A nanobody against a RelE/ParE family toxin

The starting design was a nanobody modelled against a type II toxin-antitoxin system RelE/ParE family toxin from the Telluria group. Its CDR3 ran alongside the target's first strand, while CDR1, CDR2 and part of the framework lay across the neighboring helices. Every structure and outcome here reflects a computational prediction of the interface, not a laboratory measurement.

The target sequence: MVRWSLAAAKLLAQTLEHIDTQDPGTALIIMQRVQSALDLIVLHPALGTPTTRPGIRWFAIPKTGHLIEYRAGKTGITVTRWARQARRRKG

The starting binder: QVQLQESGGGLVQAGGSLRLSCAASGSIFSIYIAGWYRQAPGKQRELVAHSSSGGKTLYADSVKGRFTISRDNAKNTVYLQMNSLKPEDTAVYYCNAIIFPTDREGELYWGQGTQVTVSS

Predicted structure:
């Protein structure tokens, strides 16, 4: 089972719309990769990296430059945050 | 209990058209993100069309210009209009959607799939 906070779903939608404006075709590929990552995390909830908040993990979605934060529960995961993956800017 | 039900699949000759429907039932505040996926035998499932609650639509290059995703929020139904069908479009088509039963938290649902077969 995969649940989404409204905030995370909204940010994902906004990101896809922005990317499609800049690079048509890429947004659908990113959404495909998001879905593939969710399929994997549902089967293996411990794959994400723990955060300092109990029960919250993050997972960088391959080839998207973005990550999700999620909470693993008894029956599945809840995606709580969609975010751009940080890069080192001073180096 | 929310459920998604696909319909509209079938056998069609190349060049023909089909309209798939994905009807959501149950307690629904909104359908937020919806997509159509397809899976041919021996292949991985692929996303072919995507719709957001803001009305933006996205398409795979292989279907762009031929397929149109749309929605009717009053009927809680998402559609895929498939024109100029080709044999390589033969697959089981699945819809999914993030459905919010209230304005707080949504859940991702999948339909059971509907077969589309395009003969040459």

Numbering runs sequentially along each chain, without an antibody scheme. Binder residues R104, G106 and L108 made backbone hydrogen bonds with target L6, W4 and V2, respectively. Nearby, binder Y32 and F100 rested on target L6 and A9, and binder I98 on target W4. Across the helices, binder H50 met target M31, and binder K56 formed a salt bridge with target D20. Each step put substitutions into the best binder so far, which we will call the template.

The first step, Y32M/L108Y, seemed to hurt predicted binding badly. Y108 kept its backbone bond and reached target W4 and L38, but M32 lost target L6. Losing the ring at 32 may have cost more than the added packing could repay.

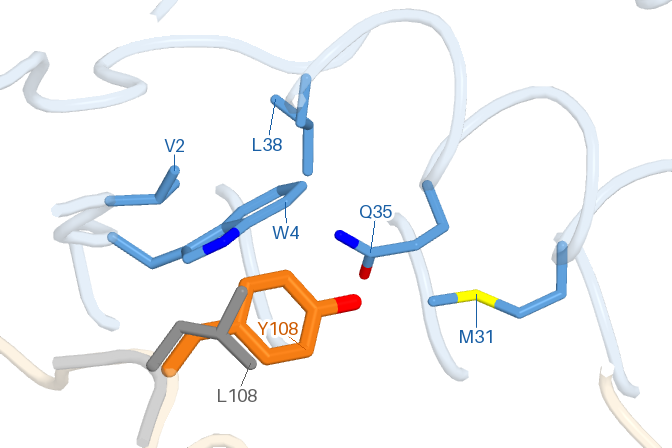
L108Y is shown near target V2, W4 and L38, with the old side chain gray, the new one orange and target residues blue. Dashes in these pictures mark polar contacts in a single prediction; some don't hold up in repeat predictions, and the text doesn't count them.

With G106A/E107D, the binder was predicted to bind much less readily. The backbone bond to target W4 and the salt bridge to target R3 survived, but the shorter D107 no longer reached target M1. Binder Y32 and F100 also lost some of their original contacts, perhaps reflecting a shift in fit.

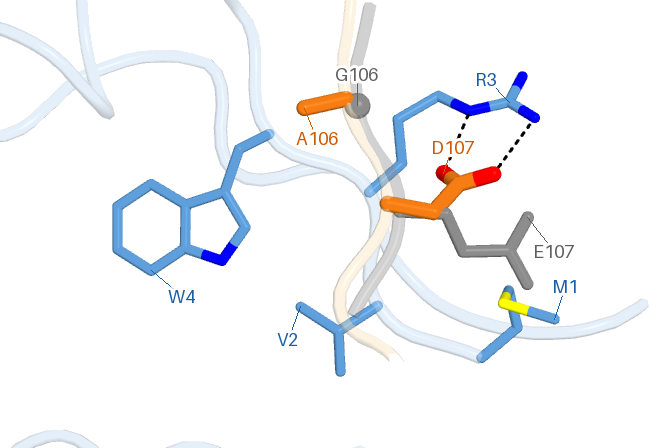
G106A and E107D are shown along target M1, V2, R3 and W4.

Versus the template, Y32P/F100L/E105D was predicted to bind far worse. P32 retained only target A9 and L100 only target L6, while D105 traded target R3 for W4 and S5. Removing both aromatic rings probably left the start of the helix poorly covered.

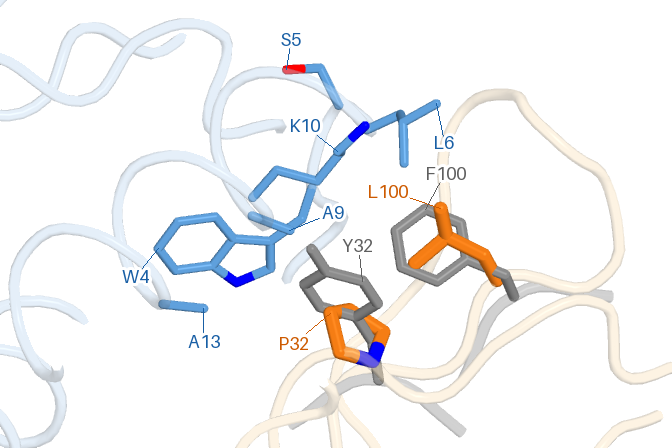
Y32P and F100L are shown beside target L6, A9 and K10.

For H50Y/Y59Q/G106E, computed affinity fell sharply. The binder could not be placed reliably, so there were no new contacts to interpret. Crowding was a possibility, since larger residues replaced the histidine against target M31 and the glycine against target W4.

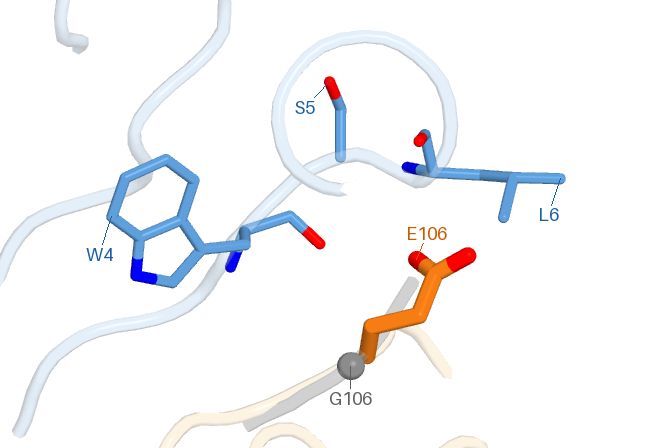
G106E is shown beside target W4, S5 and L6.

H50V/K56Q/G106F appeared to do serious harm to predicted binding, and again no dependable arrangement emerged. Glutamine lacked the charge that had paired with target D20, and phenylalanine added bulk at the strand pairing. Either could have contributed, as could the change at 50.

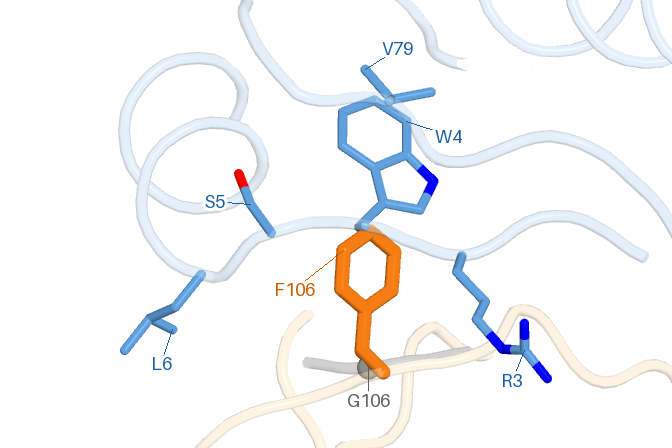
G106F, laid onto the template's pose, is shown near target R3, W4, S5 and L6.

Carrying K56N/N96T/E105K, the binder was expected to engage the target far less readily, and its placement was uncertain. The substitutions removed a positive charge near target D20 and introduced one near target R3, so a poorer electrostatic match was a plausible cause.

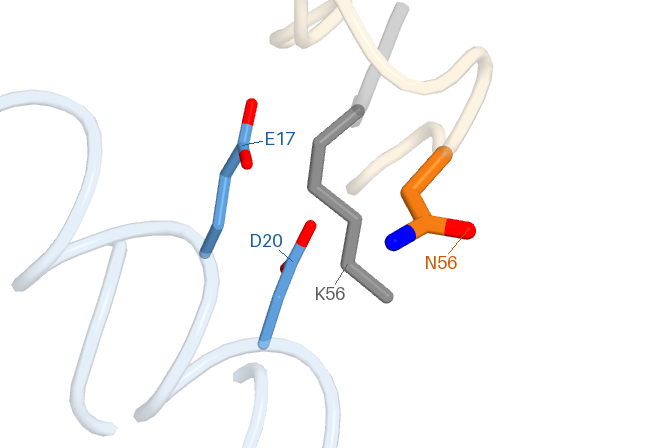
K56N is shown with target E17 and D20.

Compared with the template, Y59L/R104H was predicted to bind about equally well, and it was not carried forward. Position 59 still only grazed target L28, and H104 kept the backbone bond to target L6. That bond uses main-chain atoms, which may explain why arginine was replaceable.

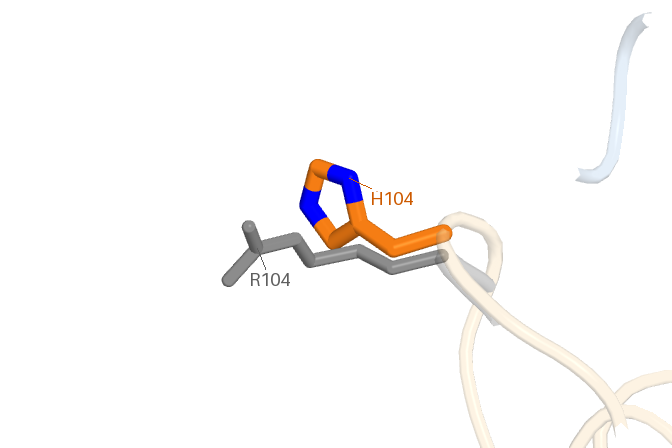
R104H is shown with no target residue close enough to draw.

With I98K/R104L, modelled affinity dropped steeply, and no trustworthy complex resulted. I98 had rested against target W4. Burying a charged lysine there would carry a cost for stripping away its water, although the effect of R104L could not be separated.

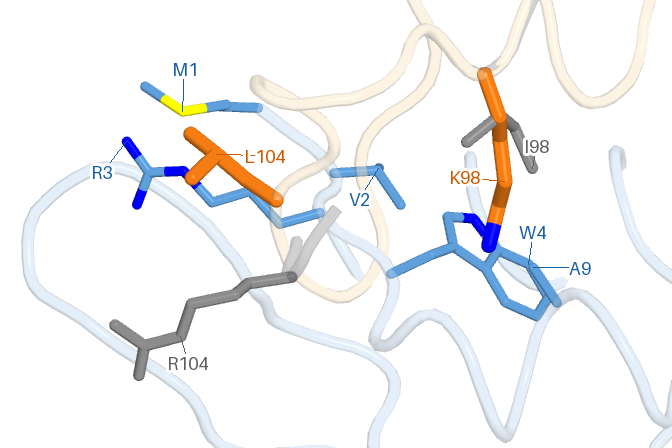
I98K and R104L, laid onto the template's pose, are shown with target V2, R3, W4 and A9.

S52N/Y59M/G106Y looked very damaging to predicted binding. Y106 leaned on target S5 and L6, but the backbone bonds from binder positions 104 and 106 disappeared. Position 52 also exchanged its hydrogen bond to target E17 for one to the backbone of target A13. The new contacts apparently could not replace the strand pairing.

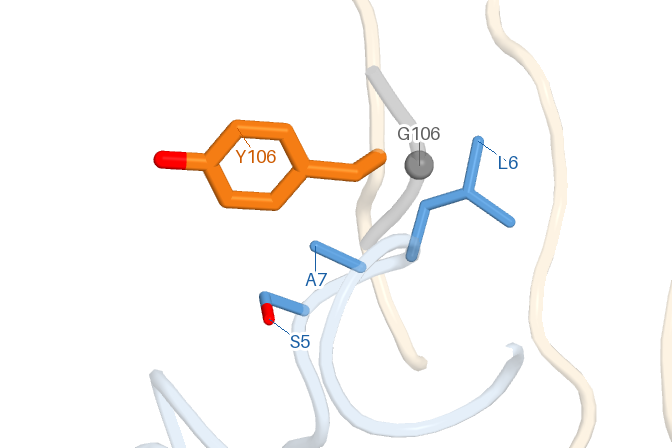
G106Y is shown near target S5, L6 and A7, with the old binder laid onto the new pose.

After G54S/E107T, the binder was predicted to bind more readily, and this became the template. Serine supplied a hydrogen bond to target E17, which glycine had only brushed. T107 stayed against target M1 but gave up the salt bridge to target R3. The new bond may have helped, as may threonine's preference for extended strands, but neither substitution was tested alone.

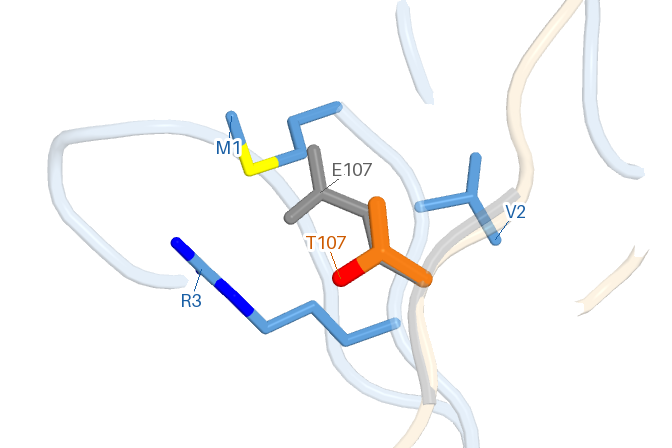
E107T is shown beside target M1, V2 and R3.

Against this new template, Y32E/G106Y bound far worse in the prediction. Y106 kept the backbone bond to target W4 this time, but E32 made no lasting contact, and binder K56 lost its salt bridge to target D20. A carboxylate was probably a poor replacement for a ring over the nonpolar target L6 and A9.

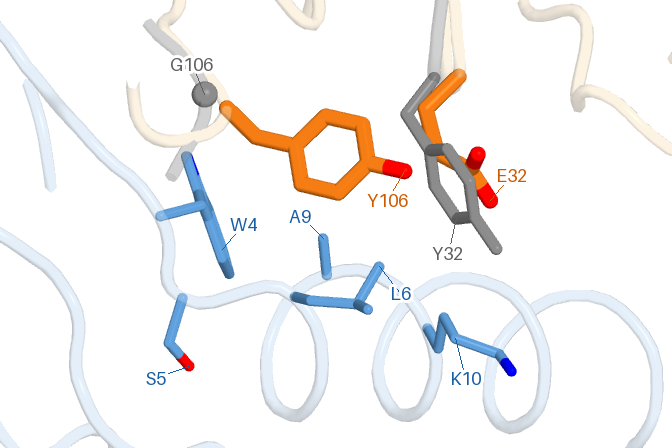
Y32E and G106Y are shown with target W4, L6, A9 and K10.

For F29R/T102D/T107E, predicted affinity roughly matched the template, which was retained. Positions 29 and 102 had no persistent contact before or after. E107 restored the salt bridge to target R3, while binder E105 lost touch with that arginine. The bridge therefore seemed to offer little net benefit.

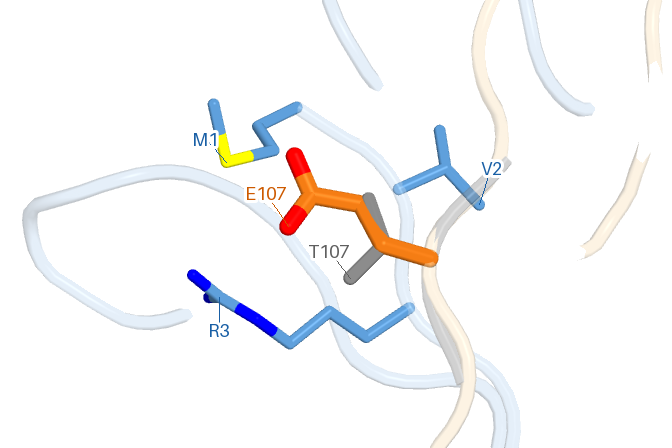
T107E is shown beside target M1, V2 and R3.

H50L/K56N/I98W seemed to weaken modelled binding greatly, leaving the binder without a reliable position. The charge facing target D20 was gone, and a bulky tryptophan replaced the isoleucine beside target W4. Both were plausible liabilities, but no new contacts were available to confirm them.

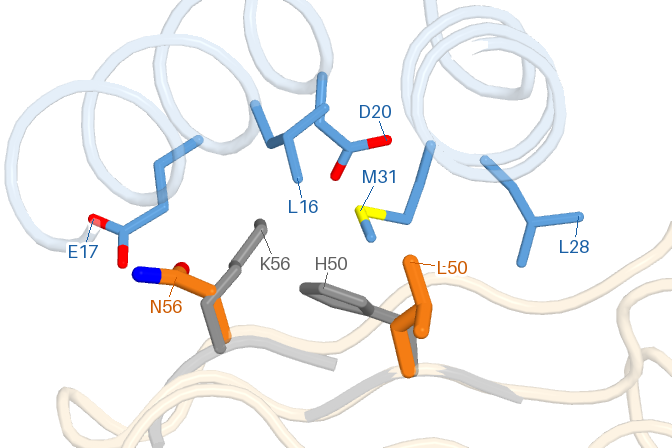
H50L and K56N, laid onto the template's pose, are shown with target E17, D20, L28 and M31.

With S54H/F100G/L108M, the binder was expected to bind less readily. H54 lost the hydrogen bond to target E17, and G100 gave up the packing on target S5, L6 and A9. M108 kept its backbone bond and extended to target W4 and L38, which apparently did not make up the difference.

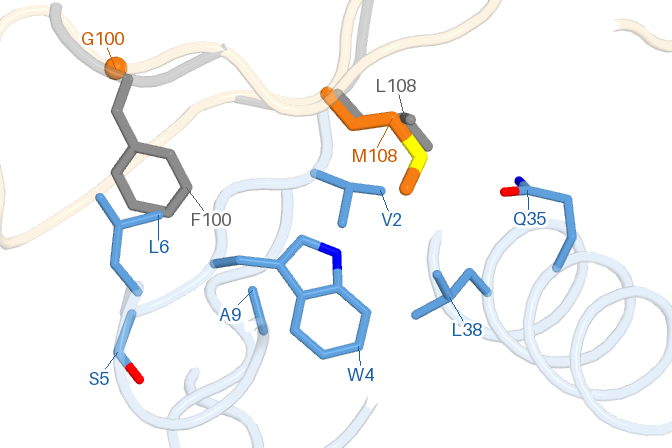
F100G and L108M are shown with target V2, W4, L6, A9 and L38.

Relative to the template, Y32R/L58V/R104T was predicted to bind much worse. R32 had no stable hold on the helix, and the shorter V58 kept target L28 but lost D20 and A27. The backbone bond from position 104 and the salt bridge from binder K56 also vanished, so the damage appeared spread across the CDRs.

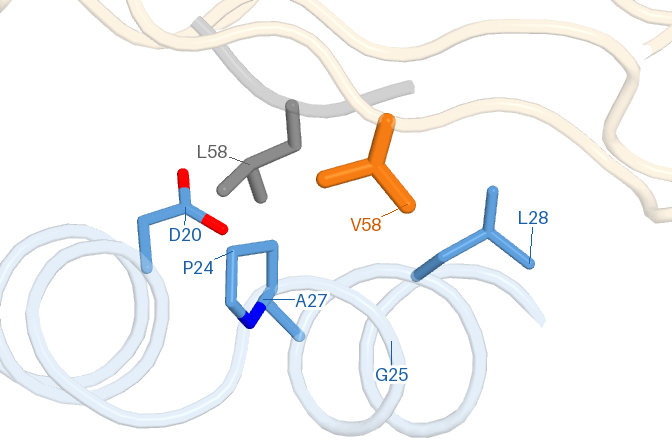
L58V is shown near target D20, A27 and L28.

For Y32F/K56R/I98L, computed affinity increased, and this variant became the template. F32 kept the tyrosine's contacts and added target A13. R56 formed salt bridges with both target E17 and D20, while L98 stayed on target W4, though binder I33 lost target L12. Phenylalanine may have suited the alanine-rich surface, and arginine's broad charged group the paired acids, but the gain belonged to the set as a whole.

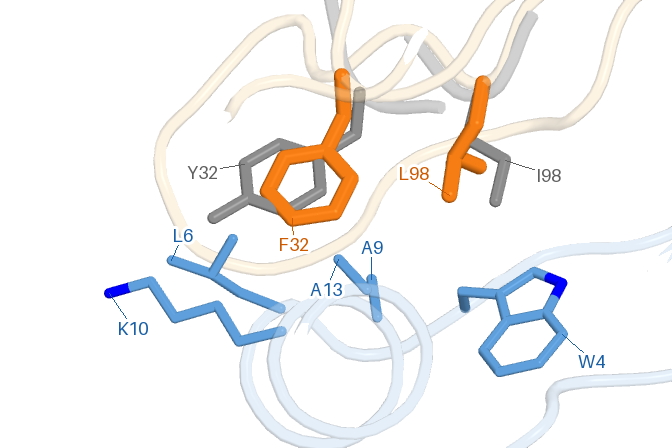
Y32F and I98L are shown with target W4, L6, A9, K10 and A13.

R104I/T107F appeared to hurt predicted binding severely. I104 kept the backbone bond to target L6, and F107 touched target R3 as well as M1. Binder F32 lost contact with target L6, but these modest changes did not readily explain so large a drop.

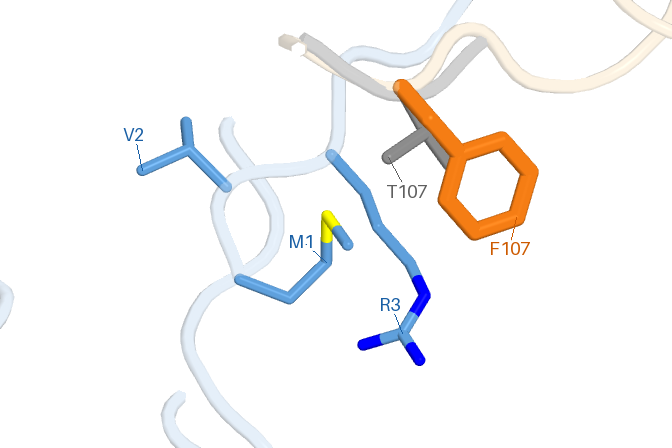
T107F is shown beside target M1, V2 and R3.

Given F32Y/S54E/T107G, the binder was predicted to bind far less readily, and its position became uncertain. Tyrosine had served at 32 in earlier templates, so suspicion fell more on the other substitutions. S54 by now only skimmed target E17, but a glutamate there could repel it, and glycine at 107 could loosen the paired strand.

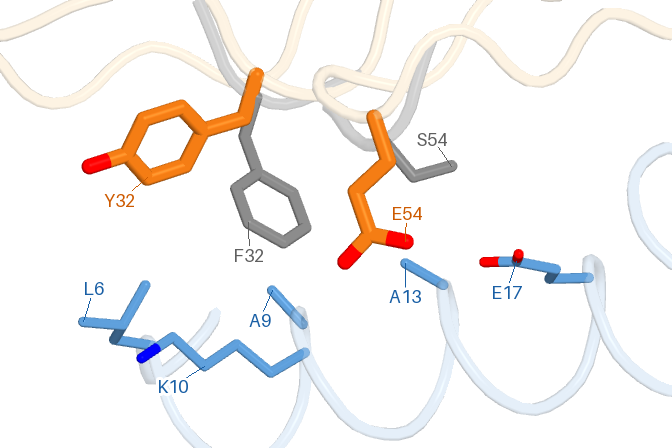
F32Y and S54E, laid onto the template's pose, are shown with target L6, A9, A13 and E17.

The best design overall thus carried Y32F/G54S/K56R/I98L/E107T. It had a confidently modelled interface and was predicted to bind far better than the start.

Its sequence: QVQLQESGGGLVQAGGSLRLSCAASGSIFSIFIAGWYRQAPGKQRELVAHSSSSGRTLYADSVKGRFTISRDNAKNTVYLQMNSLKPEDTAVYYCNALIFPTDREGTLYWGQGTQVTVSS

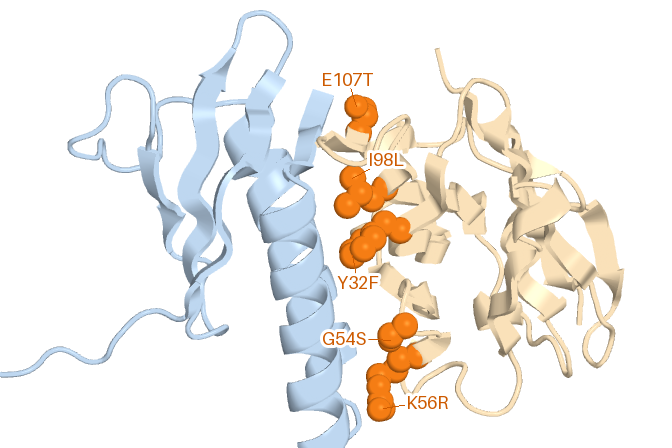
The final complex is shown with the target pale blue, the binder pale orange and the side chains that differ from the start as orange spheres.

So what did this target want from a binder? Since substitutions always came in groups, the preferences at single positions remain inferences. Along the target's first strand, the predictions favored backbone pairing through binder positions 104, 106 and 108, with glycine at 106; every variant that replaced it fared far worse. Arginine or histidine served at 104, and threonine or glutamate at 107. Over target W4 and the adjoining helix, they favored aromatic rings at binder 32 and 100, with phenylalanine at both in the best design, and leucine or isoleucine at 98.

Facing target E17 and D20, the predictions favored a positive residue at binder 56, arginine in the best design, and a small one such as serine at 54. Binder L47, H50 and L58 covered the surface around target L28 and M31, and binder Y37 and W110 met target Q35, although those framework residues were never varied. The changes to avoid, on this evidence, were adding a side chain at 106, removing the rings at 32 or 100, putting charge or great bulk at 98, neutralizing 56, and pointing an acid at the target's acidic patch.